The chemical problem at this site is how to cover a partly hydrophobic helical surface while satisfying the charged and polar loops beside it. A binder has to bury aromatic and aliphatic side chains without leaving nearby aspartates, lysines and asparagines short of both water and partners.

The target is an OmpA family protein from Cyanophyceae, possibly a single domain of it: MTDLKAQETSTGILINLPENILFDFDKSNIRPSAKPTLQKLSLLLKNYAKAPVTINGNTDSNGSDAYNRVLSQKRAEAVKNYLVQNFSTNGSQMTAKGWGEKQPIAPNAKSNGADNPAGRQKNRRVEVIISRKS

The starting binder is this nanobody (VHH): QVQLQESGGGLVQAGGSLRLSCAASGRTSGIHLMAWFRQTPGKEREFVAAINLSSGYTLYADSVKGRLTISRGNAKNTVSLQMNVLKPDDTAVYYCAAKVRQGSRYYFYWGQGTQVTVSS

Predicted structure:
Amino acid sequence: MTDLKAQETSTGILINLPENILFDFDKSNIRPSAKPTLQKLSLLLKNYAKAPVTINGNTDSNGSDAYNRVLSQKRAEAVKNYLVQNFSTNGSQMTAKGWGEKQPIAPNAKSNGADNPAGRQKNRRVEVIISRKS
Amino acid sequence: QVQLQESGGGLVQAGGSLRLSCAASGRTSGIHLMAWFRQTPGKEREFVAAINLSSGYTLYADSVKGRLTISRGNAKNTVSLQMNVLKPDDTAVYYCAAKVRQGSRYYFYWGQGTQVTVSS
Repeated sequence: MTDLKAQETSTGILINLPENILFDFDKSNIRPSAKPTLQKLSLLLKNYAKAPVTINGNTDSNGSDAYNRVLSQKRAEAVKNYLVQNFSTNGSQMTAKGWGEKQPIAPNAKSNGADNPAGRQKNRRVEVIISRKS
Repeated sequence: QVQLQESGGGLVQAGGSLRLSCAASGRTSGIHLMAWFRQTPGKEREFVAAINLSSGYTLYADSVKGRLTISRGNAKNTVSLQMNVLKPDDTAVYYCAAKVRQGSRYYFYWGQGTQVTVSS
């Protein structure tokens, strides 16, 4: 079981949760195997109990954007609800939002137009952002 | 290479019910899930509901949850959409779709659509 990677960013602290850790393909149910990862996340959030948290669902560009927006929203909600229900995380500090395919962090296709499976895998993720208060 | 045929559309009064059906034919072995989308003039096609054919797992848009129910039909590669407590806002062309694996990627294939009209 690996530790969470928390990154300092201009918006606060970012935790990236790859799709394959959390969900089966095209599902929004949290896998039982994701529990240790989400437990570590809940412990991190305890250190930031007063900070707003956003949970952003993201897909690759496969299929339909309309479908991907709904799937990503349900996935973000599933993460939030899991934290509340299993670890008593404060639900009022968390906002879940699905972005579908519209926030890539890697190219879905190579520069020559060919498929880029590695990039698509990076894009399939839930991002948890602990907001920086300034 | 996947063909989709919708049926069951029509005119219904607000508060009423309709049942849409869709059957997939052709090269169906790669179908992962089947879905319903809908479109009103001048707007983008929106997702309504999906069902994974092997597991029965379902996904719904928030706007239709509790009123519309997708299910697998009796025949292979067939789905239905039970539409209850219909509202004028549900008026649209309803498209059946199939998400199909082809190599490393997934594609949606679309039916011709069936009109649902809900009168007040």

Numbering runs sequentially along each chain and follows no antibody scheme. The structures and binding outcomes here are all predictions, with no experimental measurement behind them. Each variant is compared with the working design, meaning the best sequence so far.

H32Y, in the binder's CDR1, has a strongly negative predicted effect. The histidine rests against target F25 and D26 and hydrogen-bonds to D26, whereas the tyrosine variant has no reliably modelled binding mode. The longer ring may fit poorly, though there are no dependable new contacts to confirm that.

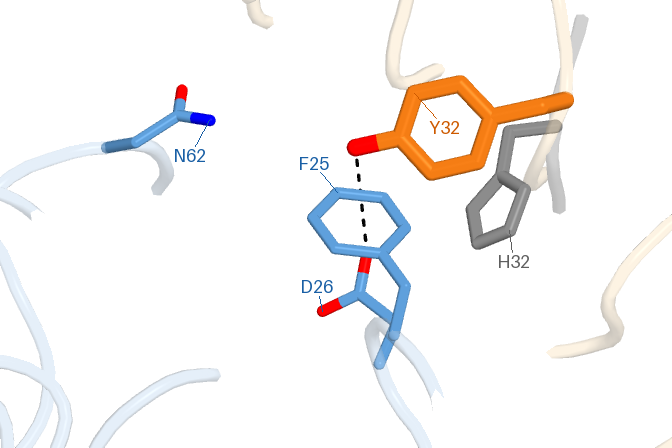
H32Y beside target F25, D26 and N62, with the old side chain gray, the new one orange and target residues blue. Only one of the repeated predictions is pictured each time, with dashes for its possible hydrogen bonds; the discussion ignores those that don't recur across predictions.

With F108Q in CDR3, predicted binding is greatly reduced. The phenylalanine lies across target G63, S64 and Y67, where a loop meets a helix. With glutamine the complex cannot be placed with confidence, plausibly because a flexible amide is a poor replacement for a flat, nonpolar face.

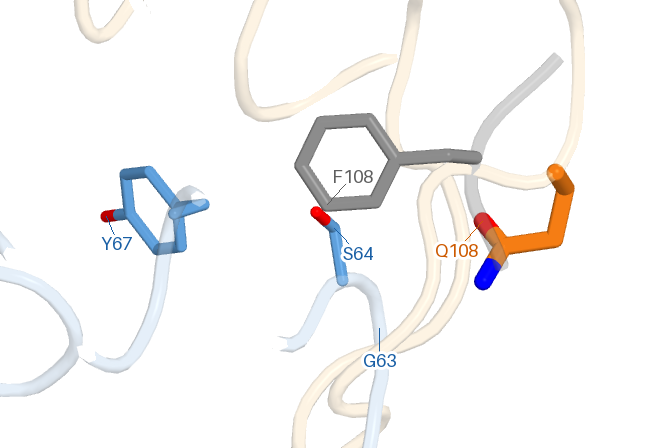
F108Q laid onto the earlier design's pose, with target G63, S64 and Y67.

R105E, also in CDR3, reduces predicted binding. The arginine hydrogen-bonds to target N62 and leans on target D115. Glutamate loses both contacts and brings a negative charge close to that aspartate, so repulsion probably adds to the cost.

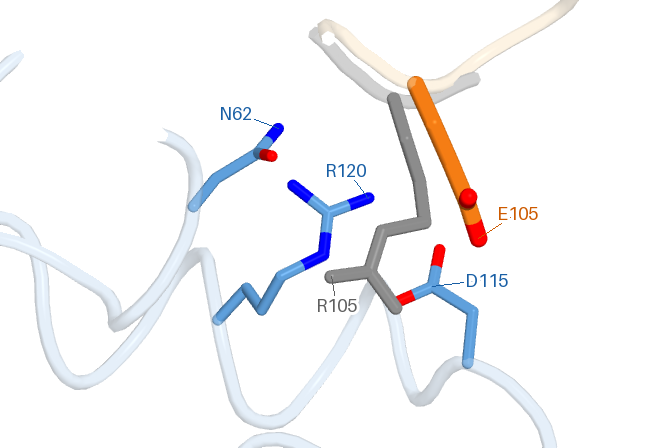
R105E with target N62, D115 and R120.

G30N in CDR1 leaves predicted binding essentially unchanged. Neither residue keeps a consistent contact with the target, and the glycine stays.

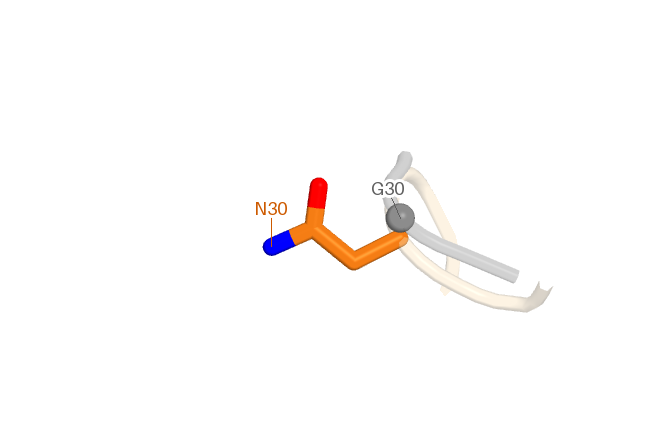
G30N, with no target residue near enough to draw.

For Y107P in CDR3, the predicted effect is positive. Neither tyrosine nor proline holds a steady contact with the target, but neighbouring residues gain hydrogen bonds: binder S104 to target R120, and the backbone of binder Y106 to target N62. Since proline restricts the backbone, it may favor a loop shape that presents those groups better. Y107P joins the working design.

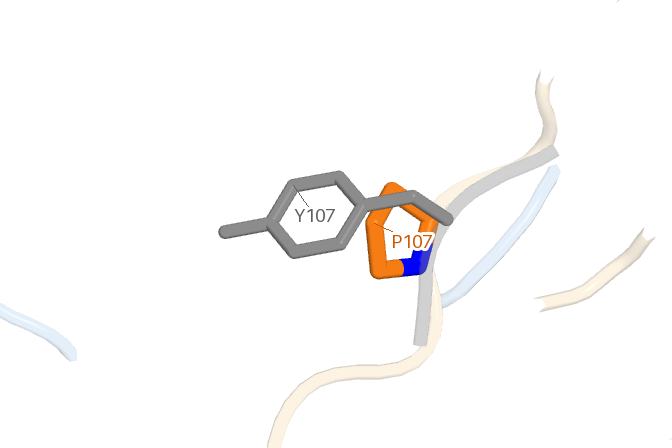
Y107P, with no target residue within drawing range.

Predicted binding is about the same with S104G in CDR3. The serine side chain hydrogen-bonds to target D115 and R120, while its backbone bonds to target N62 and R120. Glycine keeps only the backbone pair, which suggests that the hydroxyl adds little net benefit.

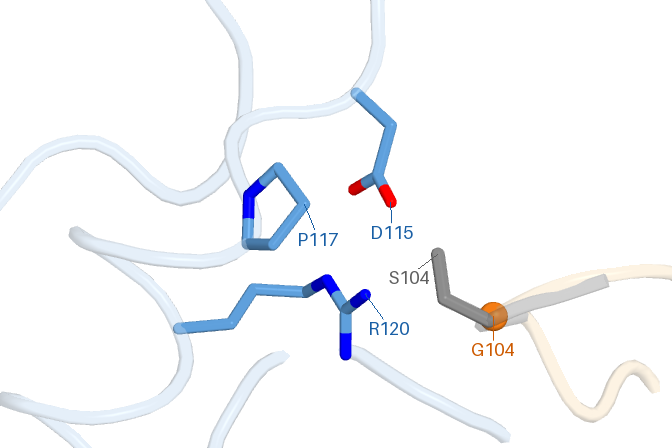
S104G near target D115, P117 and R120.

Y57H, in CDR2, has a roughly neutral predicted effect. Both rings sit against target K27, but histidine exchanges the tyrosine's hydrogen bonds to the side chain and backbone of target S28 for one to target N29. Binder K99 also gains packing against target D26. The trade appears even, and the working design keeps tyrosine.

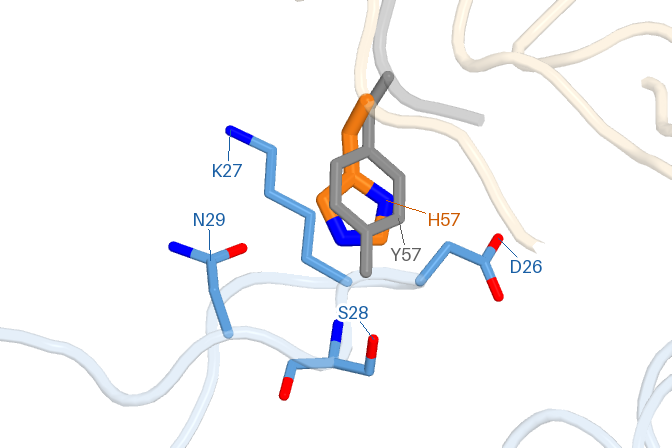
Y57H alongside target D26, K27, S28 and N29.

L59Q in CDR2 sharply reduces predicted binding. The leucine nestles among target Y67, V70, L71 and K74 on the helix, and the glutamine variant yields no trustworthy arrangement of the two proteins. The likely problem is placing a polar amide on a largely hydrophobic patch.

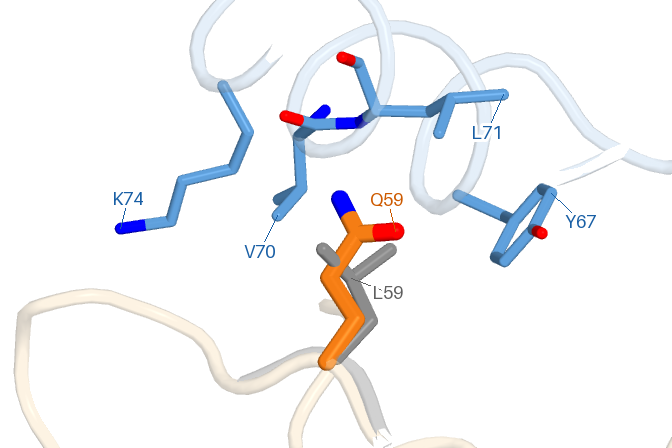
L59Q laid onto the earlier design's pose, with target Y67, V70, L71 and K74.

Back in CDR3, S104A makes no appreciable difference to predicted binding. Like glycine, alanine gives up the hydroxyl's bonds to target D115 and R120 and retains the backbone bonds to target N62 and R120. A backbone hydrogen bond between binder Y106 and target G63 also disappears, at no evident cost. Serine stays, although the main chain seems to matter more here.

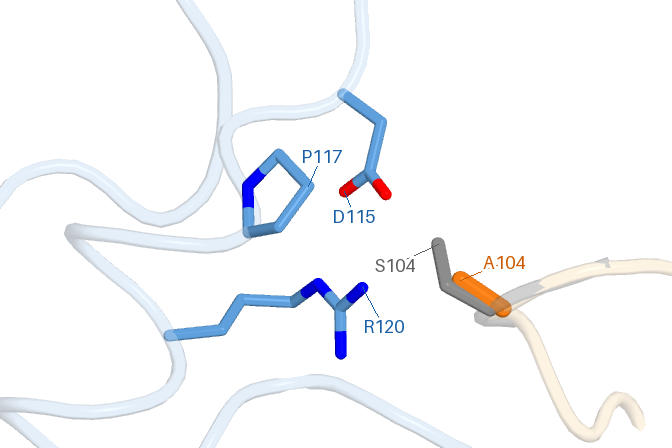
S104A near target D115, P117 and R120.

The predicted effect of H32F in CDR1 is negative. Phenylalanine still touches target F25 but loses the histidine's packing and hydrogen bond with target D26. Binder L33 also loses contact with that aspartate, and binder Y106 trades its backbone bond to target G63 for packing against target N62. Taken with H32Y, this suggests that an aromatic ring is not enough, and that histidine's compact shape and ring nitrogens suit the spot.

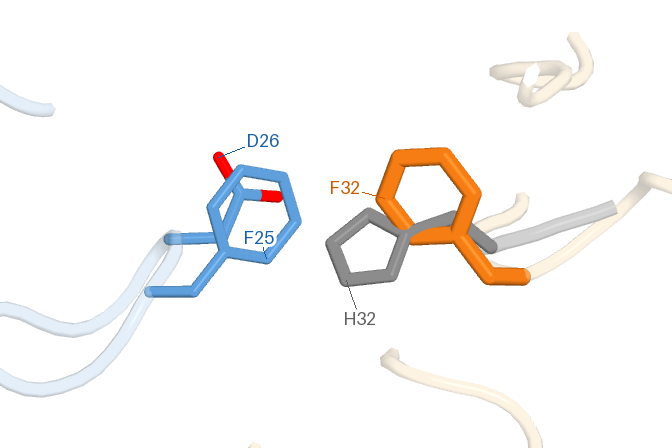
H32F beside target F25 and D26.

With L59F in CDR2, predicted binding is reduced. The ring keeps the leucine's contacts with target Y67, V70 and L71 but no longer packs against K74. Binder Y60 gains a backbone hydrogen bond to that lysine and binder K99 settles against target D26, while the bond between binder Y106 and target G63 is lost. Considered alongside L59Q, the patch seems to select for shape as well as hydrophobicity.

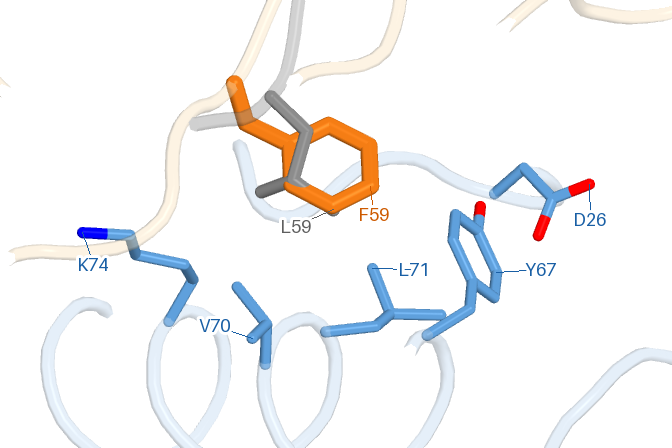
L59F with target D26, Y67, V70, L71 and K74.

Y106D in CDR3 has a negative predicted effect. Aspartate still touches target F25, but the tyrosine's backbone hydrogen bonds to target N62 and G63 are gone, and the new carboxylate sits near target D26. Elsewhere, binder Y57 loses its bond to the backbone of target S28, and binder D62 is no longer close to the like-charged target E77. As with R105E, putting an acid beside a target aspartate is a probable cause.

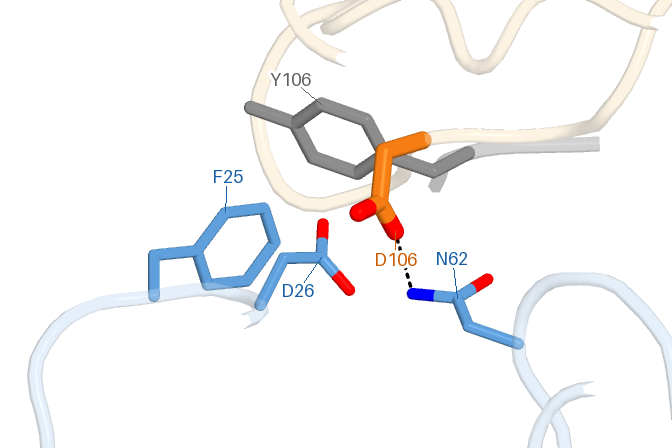
Y106D with target F25, D26 and N62.

L33R in CDR1 lowers predicted binding. The leucine contacts target D26 and Y67. Arginine keeps the packing against D26, adds a salt bridge to it, and hydrogen-bonds to its backbone and to target Y67, while binder K99 gains contact with that tyrosine. These richer contacts do not explain the result. One possibility is that partly burying a large charged group costs more than the new bonds return.

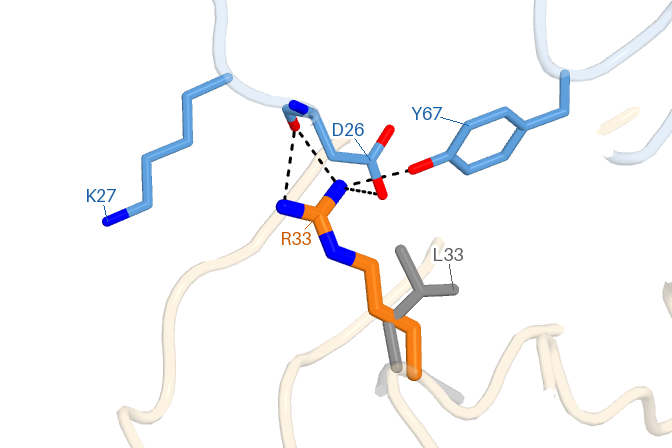
L33R next to target D26, K27 and Y67.

F108Q, now made in the CDR3 that carries P107, again has a strongly negative predicted effect. Without the ring over target G63, S64 and Y67, no dependable binding mode emerges, so the adjacent proline apparently does not make phenylalanine dispensable.

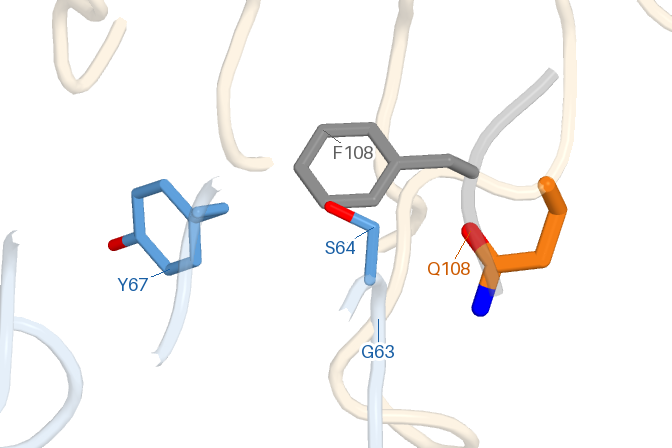
F108Q overlaid on the earlier design's pose, with target G63, S64 and Y67.

N52I in CDR2 improves predicted binding. The asparagine has no lasting contact with the target, whereas isoleucine fits against target D26 and K27. Binder Y57 gains a hydrogen bond to the backbone of target N29 and binder K99 adds packing against target D26, though binder Y106 loses its backbone bond to target G63. Charged residues have nonpolar carbon atoms too, and isoleucine may help by covering them. N52I is carried forward.

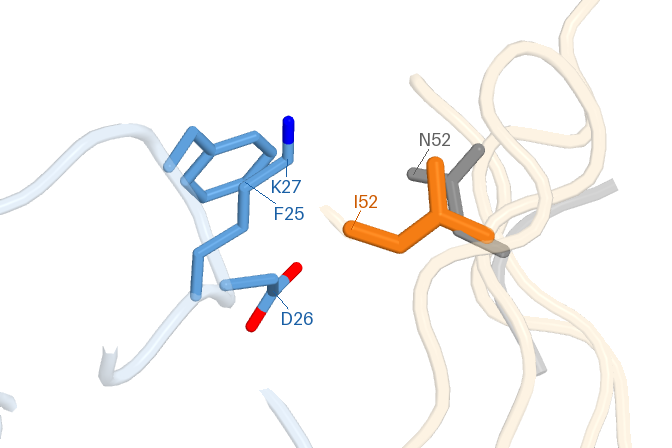
N52I beside target F25, D26 and K27.

The best design overall is N52I+Y107P, with a confidently modelled interface and predicted binding greatly improved over the start: QVQLQESGGGLVQAGGSLRLSCAASGRTSGIHLMAWFRQTPGKEREFVAAIILSSGYTLYADSVKGRLTISRGNAKNTVSLQMNVLKPDDTAVYYCAAKVRQGSRYPFYWGQGTQVTVSS

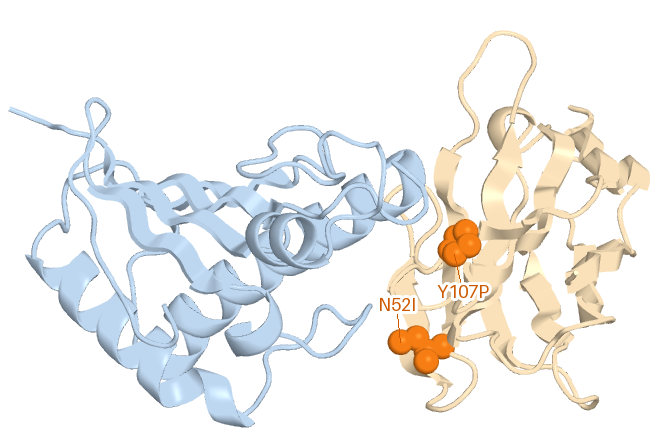
The whole final complex, with the target pale blue, the binder pale orange and the N52I and Y107P side chains as orange spheres.

For this target, the predictions favor a well-fitted hydrophobic surface over the helix and the loop leading into it. Binder L59 and F108 are central there, joined by framework F37 and F47, whose contributions are untested. Glutamine at either 59 or 108 is very costly, and leucine does better than phenylalanine at 59.

Along the target loop from F25 to N29, they favor close packing with selected polar bonds. On the binder, that means histidine at 32 to bond with target D26, leucine over arginine at 33, isoleucine at 52, and either tyrosine or histidine at 57. Binder K99 supplies a salt bridge to target D26, and binder Y106 covers target F25.

In CDR3, the predictions favor proline at 107, probably for loop shape, and accept serine, alanine or glycine at 104, all of which keep backbone bonding to target R120. Binder R105 pairs with target D115, forming a salt bridge in the final model. They argue against acids at binder positions 105 and 106, against larger rings at 32, and against judging a substitution only by the polar bonds it adds.